# Side-chain swaps in a minibinder for a fungal inhibitor I9 domain

The inhibitor I9 domain of the Coccidioides posadasii subtilisin-like protease CPC735_047380 poses a mixed chemical problem: a binder must cover exposed aromatic rings on a β-sheet while accommodating the charged side chains and free backbone groups beside them. All structures and outcomes here are computational estimates, and none has been measured.

Target sequence: SYVVVMNDGLSGLDFESHVKSMAKVQKANALKRDFDNTADGVKFKYNINGWQAYSGKFDNKTIQSILDDPRVNYIEPQRTFR

Starting 85-residue minibinder: MSEREKRILRNLVRYIKENILEAMKNPPPPIGKPGPPEHVVMEVEDYDIAVVYDIKNRQFLIEQAKGKLSDEVVRELKRRLEQQL

Modelled complex:
């Protein structure tokens, strides 16, 4: 799982547009691998004091697409605890 | 709030606080992002929640994927964490 952190100052519309686009990319990539797989990958979205990020499960092709978007600041592995 | 909910709340406060404090003491080396961390993000898998701690503002965000916790528990969890950190 990954946390995708957006650049500062991104509008809410730009944030939502990016998340929706990457969800579509992940869903398309998952369907090519397994036609019954419809998961869009996104699990959580965050906005706190203007800091915008989202997290989920994304395959390597989707991660590359995310990194290609200039509105993305960085990606980190998600810390997951039981 | 029920007794079960009170027990869950106490356990989550302790657990999240311990892990946030540990992440702040032992930040990963700056790979890909220079400077000290500004936010800590963690998922608590059993409850399908994610927690963000905004270190500068000392504020928590709590997000639920499946709504397993009542709004009352989430509000109180946020309140207690902010009072302790």
């Amino acid at each position: 799982s990954y946390v995708v952190v957006m650049n500062d100052g991104l509008s809410g519309l730009d944030f939502e547009s990016h998340v929706k686009s990457m969800a579509k990319v992940q869903k398309a990539n998952a369907l090519k691998r397994d036609f019954d797989n419809t998961a869009d990958g996104v699990k959580f979205k965050y906005n706190i004091n203007g800091w915008q990020a989202y997290s989920g499960k994304f395959d390597n092709k989707t991660i590359q697409s995310i990194l290609d978007d200039p509105r993305v600041n960085y990606i980190e592995p998600q810390r997951t605890f039981r | 709030m029920s007794e079960r909910e009170k027990r869950i709340l106490r356990n989550l406060v302790r657990y999240i606080k311990e892990n946030i404090l540990e992440a702040m003491k032992n930040p990963p080396p700056p790979i890909g992002k220079p400077g000290p961390p500004e936010h800590v993000v963690m998922e608590v898998e059993d409850y399908d929640i994610a927690v963000v701690y905004d270190i500068k503002n000392r504020q928590f965000l709590i997000e639920q994927a499946k709504g397993k916790l009542s709004d009352e528990v989430v509000r109180e969890l946020k309140r207690r964490l902010e009072q302790q950190l």

The binder lays three strands across target Phe44, Tyr46 and Trp51, while its first helix meets target Arg79 and Phe81. Each step is compared with the parent sequence, the best design up to that point.

1. A23L and M42F come together. Binder Ala23, in the first helix, touches target Arg79, and binder Met42, in the first strand, rests on target Phe81. Once both swaps are made, the predicted interaction is badly undermined. Both new side chains contact target Phe81, while binder Glu43 loses its salt bridge to target Lys43 and its backbone hydrogen bond to target Arg79. Crowding is plausible, but this step cannot separate the swaps.

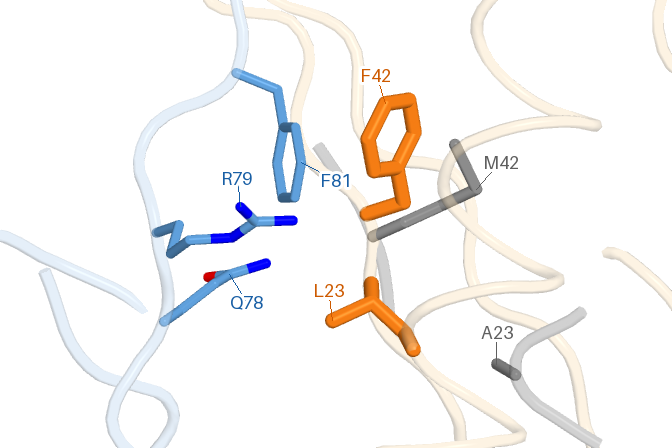
A23L and M42F near target Gln78, Arg79 and Phe81, with old side chains gray, new ones orange and target residues blue. In every panel, a dashed line is a polar contact in that particular model; a bond that most other predictions lack is treated as absent in the text.

2. E43H replaces a first-strand glutamate that pairs with target Lys43, touches Phe44, and hydrogen-bonds to Thr80 and the backbone of Arg79 and Phe81. The predicted effect is weaker binding. Histidine keeps the backbone bonds and contacts target Phe44 and Gln78, so the cost probably lies in the lost salt bridge and threonine bond.

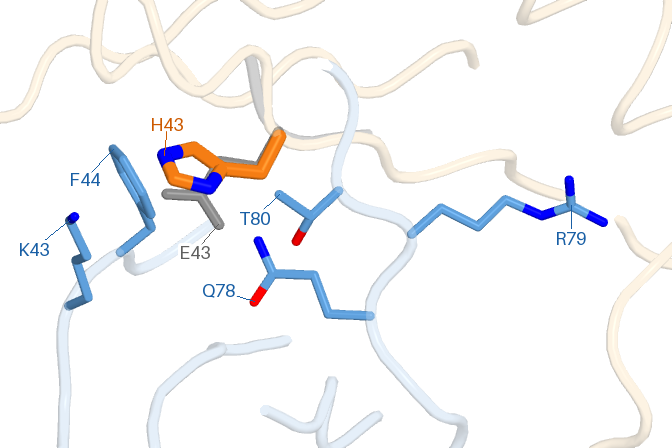
E43H beside target Lys43, Phe44, Gln78 and Thr80.

3. A23D puts a carboxylate where the binder's helix touches target Arg79. The swap is predicted to weaken binding greatly. Aspartate forms a salt bridge with that arginine, but binder Glu43 loses hydrogen bonds to target Arg79 and Thr80. The new pair may draw this target segment out of alignment.

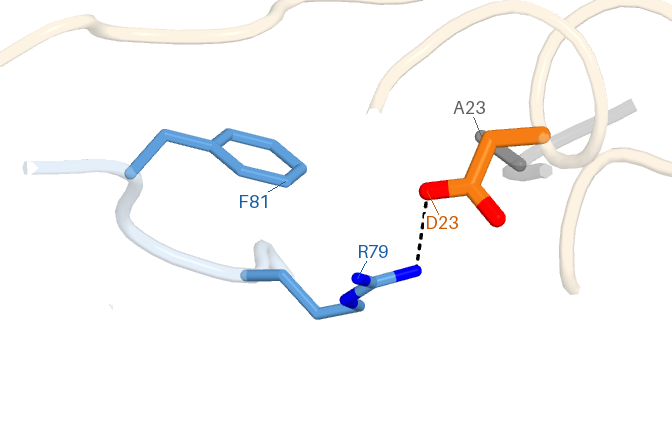
A23D near target Arg79 and Phe81, with the old binder laid onto the new pose.

4. Q64V changes a third-strand glutamine that only grazes target Phe44. The variant's predicted affinity falls sharply. Valine makes no lasting target contact, and the binder shifts, losing contacts from its Tyr15 to target Phe81 and its Val41 to target Trp51. The effect seems indirect, perhaps acting through the binder's own sheet.

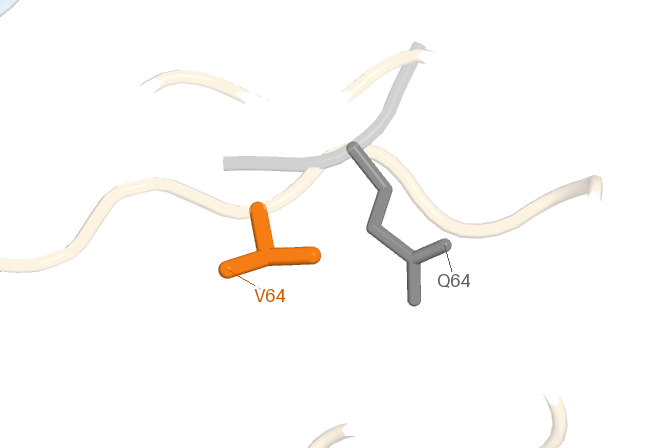
Q64V, with the old binder laid onto the new pose and no target residue close enough to draw.

5. H39V replaces a first-strand histidine that both leans on and hydrogen-bonds to target Trp51. All told, the variant is expected to bind more weakly. Valine still touches the ring but cannot supply the bond, and packing thins at binder Val41, Val52 and Leu61. The polar contact may help seat the sheet.

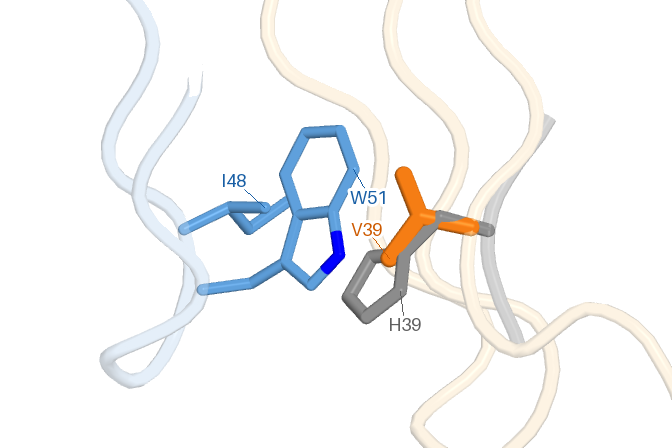
H39V beside target Ile48 and Trp51.

6. M42F alone replaces the flexible methionine lying against target Phe81. With this swap made, the modelled interaction is greatly weakened. Phenylalanine keeps that contact, but binder His39 loses its hydrogen bond to target Trp51, and binder Val41 its packing there. In this parent sequence, the rigid ring may fit only by displacing other parts of the interface.

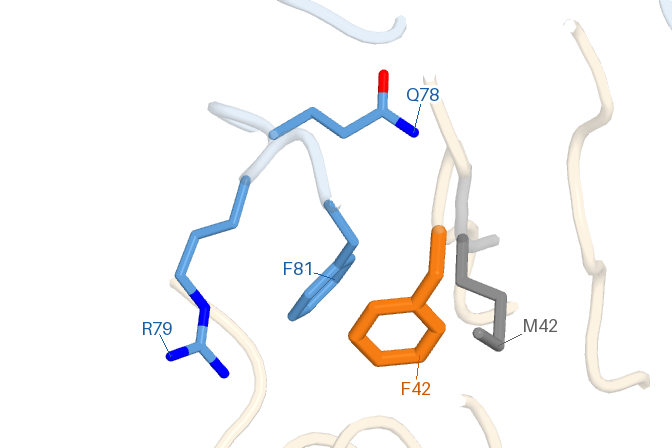
M42F near target Gln78, Arg79 and Phe81.

7. I49W enlarges a second-strand residue that just brushes target Phe44. The expected effect is much weaker binding. Tryptophan engages the target no further, while binder Asn19 leaves target Phe81 and binder Lys33 leaves target Tyr74. Such scattered losses suggest that the bulk disturbs the binder's own packing.

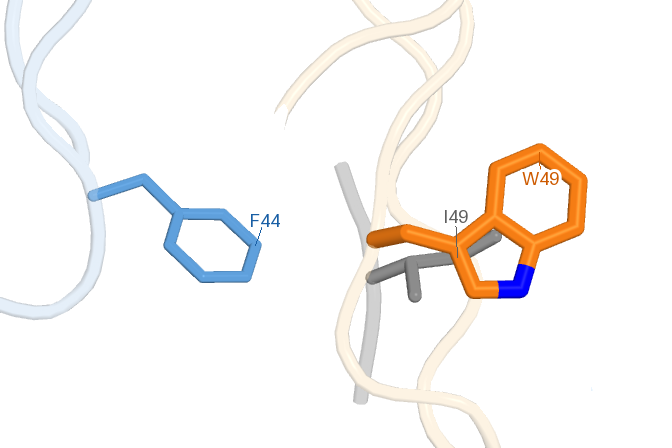
I49W beside target Phe44.

8. A50G removes a second-strand methyl group that sits against target Phe44 and Tyr46. The calculation predicts stronger binding, and A50G enters the parent sequence. Glycine hardly contacts either ring, but binder Asp48 now packs against its salt-bridge partner, target Lys43. Losing the methyl may let the strand settle more comfortably.

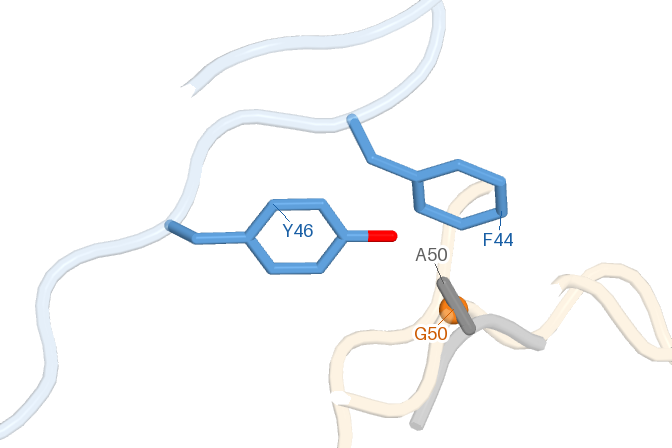
A50G facing target Phe44 and Tyr46.

9. V52A trims a second-strand valine that spans target Tyr46 and Trp51. The variant's computed affinity decreases. Alanine reaches only the tyrosine, and some binder contacts with target Arg79 and Arg82 also go. This position probably needs enough hydrophobic bulk to cover both rings.

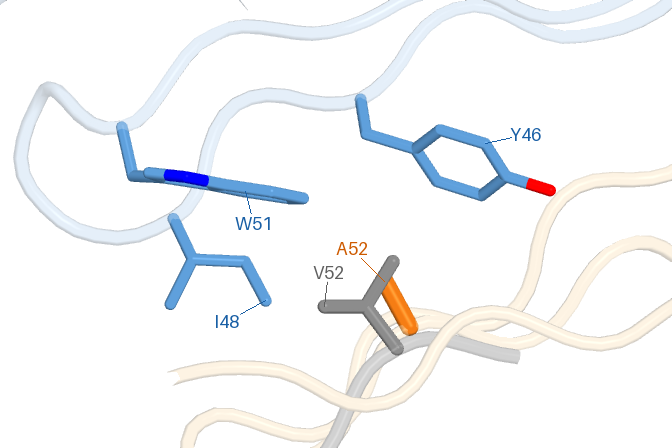
V52A near target Tyr46, Ile48 and Trp51.

10. D54Y replaces a second-strand aspartate hydrogen-bonded to target Asn49. Overall, the variant is predicted to bind far more weakly. Tyrosine gives up that bond and lies against target Trp51, while binder Tyr15 and Ala23 lose contacts across the site. The new aromatic contact apparently cannot repay the lost polar anchor and the rearrangement.

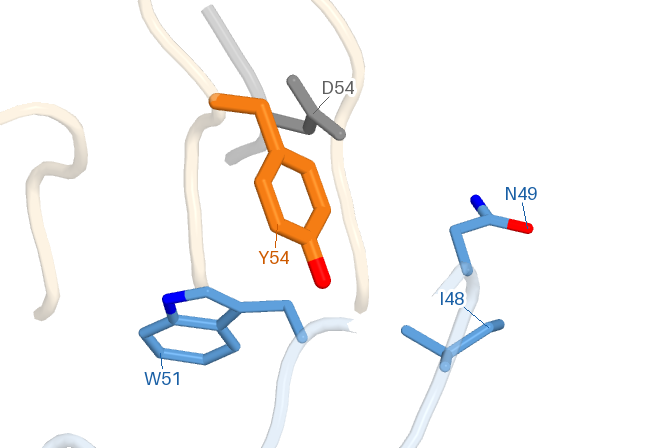
D54Y near target Ile48, Asn49 and Trp51.

11. M42F again replaces the methionine on target Phe81, now in the parent sequence carrying Gly50. Once the swap is made, the predicted interaction is roughly preserved, and methionine stays. The ring contacts target Arg79 and Phe81. Compared with step 6, this suggests that its cost depends on context, perhaps because glycine gives the sheet room to adjust.

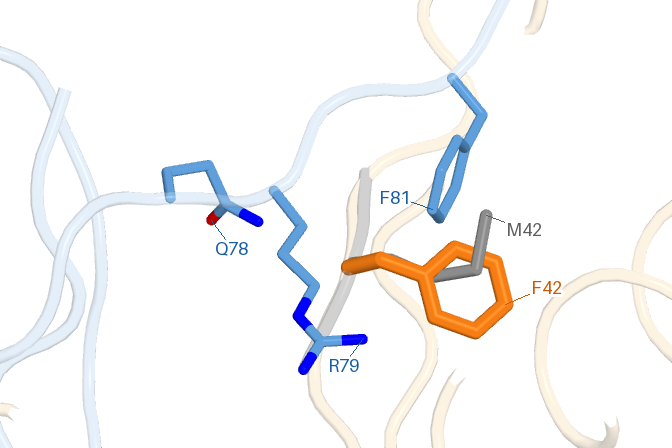
M42F beside target Gln78, Arg79 and Phe81.

12. G50E puts a long, charged side chain where glycine skims target Phe44 and Tyr46. The predicted effect is far weaker binding. Glutamate touches both rings, pairs with target Lys43 and hydrogen-bonds to target Tyr46, Ser55 and Gln78, yet binder Val41 loses target Tyr46 and Trp51. Burying a charge and wedging the sheets apart probably cost more than these bonds return.

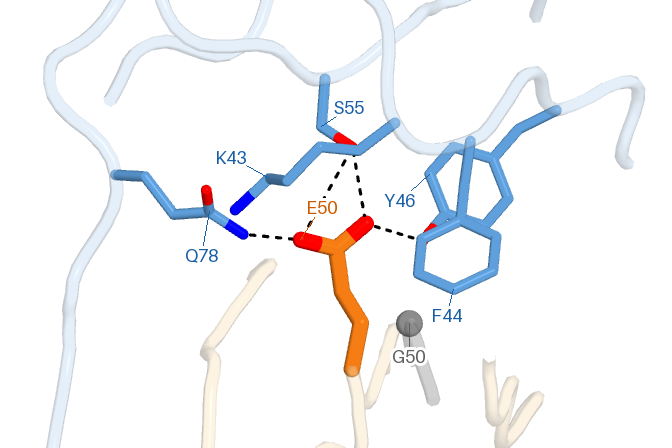
G50E among target Lys43, Phe44, Tyr46, Ser55 and Gln78.

13. Y15M changes a first-helix tyrosine that touches target Phe81 and hydrogen-bonds to the backbone of target Arg82. The calculation predicts slightly stronger binding, and the swap is carried forward. Methionine instead packs along that arginine. Its flexibility may help, though the contacts do not clearly explain the gain.

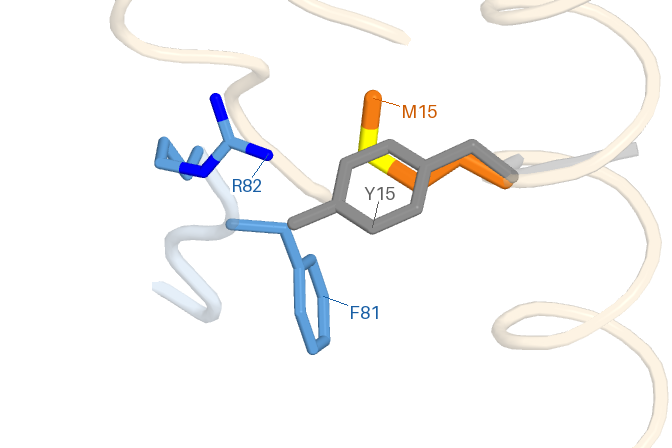
Y15M beside target Phe81 and Arg82.

14. I49V shortens the second-strand isoleucine at the fringe of target Phe44. Predicted affinity is essentially maintained, and the parent sequence keeps isoleucine. Valine is equally peripheral, and the salt bridge to target Arg82 passes from binder Asp46 to Glu45. A similar branched side chain seems to fit where tryptophan does not.

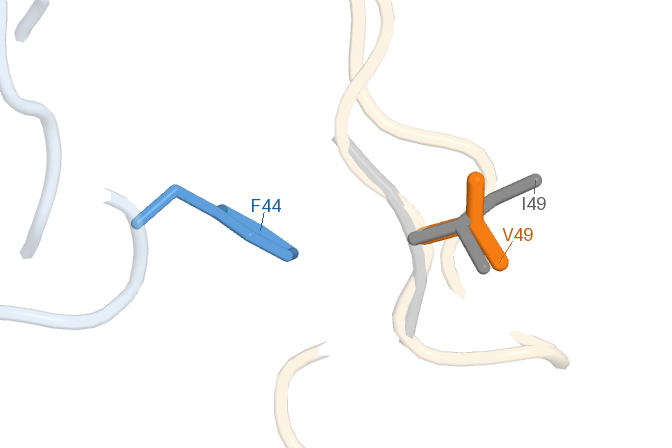
I49V beside target Phe44.

15. P30R and K33A alter the binder loop before the first strand, where Pro30 has no stable target contact and Lys33 lies against target Tyr74. All told, the variant is predicted to bind slightly more strongly, and both swaps are kept. Binder Arg30 packs against that tyrosine and hydrogen-bonds to it, while binder Ala33 pairs its backbone with target Asn73. Neighbouring loop residues gain contacts with target Leu67 and Pro77. The loop seems better seated, though neither swap can be credited alone.

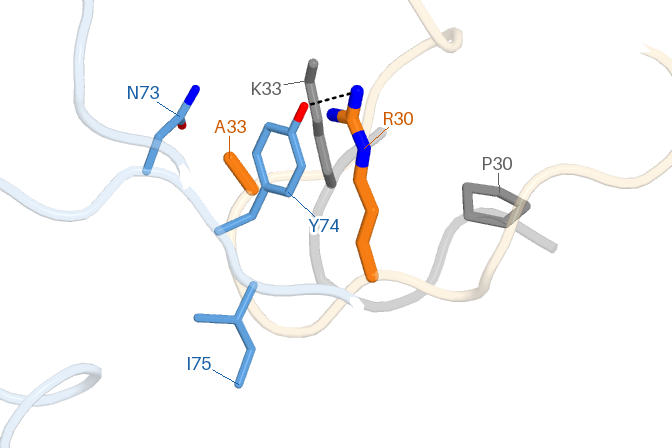
P30R and K33A near target Asn73, Tyr74 and Ile75, with the old binder laid onto the new pose.

16. R30L replaces the loop arginine that touches and hydrogen-bonds to target Tyr74. Once it is made, the modelled interaction weakens slightly, so arginine stays. Leucine contacts target Tyr74 and Glu76 but offers no side-chain hydrogen bond, which may explain the small loss.

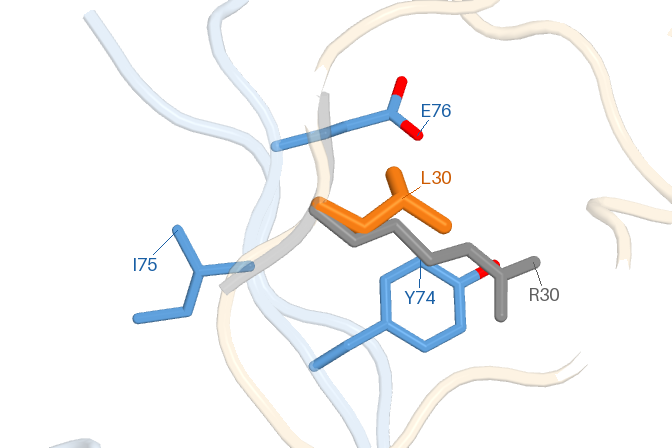
R30L near target Tyr74, Ile75 and Glu76.

The best design comes from step 15, carries Y15M, P30R, K33A and A50G, and is predicted to bind far better than the start.

Final sequence: MSEREKRILRNLVRMIKENILEAMKNPPPRIGAPGPPEHVVMEVEDYDIGVVYDIKNRQFLIEQAKGKLSDEVVRELKRRLEQQL

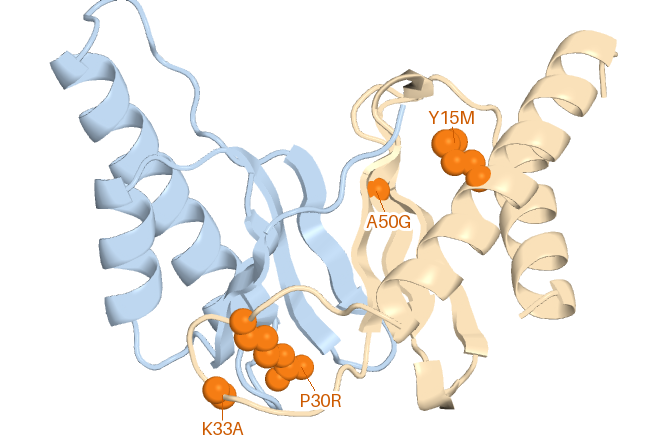
The final complex, with the target pale blue, the binder pale orange and side chains that differ from the start as orange spheres.

The predictions favor a binder sheet that fits closely over the target's aromatic patch: glycine at binder position 50 opposite target Phe44 and Tyr46, with valines at binder positions 41 and 52 covering target Tyr46 and Trp51. Around this core they favor polar anchors, pairing binder His39, Glu43 and Asp54 with target Trp51, Lys43 and Asn49, respectively.

At one edge, the preferred design keeps backbone bonds to target Arg79 and Phe81, supported in the binder by a small Ala23 and flexible Met15 and Met42. At the other, binder Arg30 and Ala33 together are modestly favored against target Tyr74 and Asn73. The predictions argue against aspartate at binder position 23, glutamate at 50, valine at 64, and large rings at 49, 54 and, depending on context, 42. A new salt bridge or aromatic contact is a poor trade here when it loosens the surrounding interface.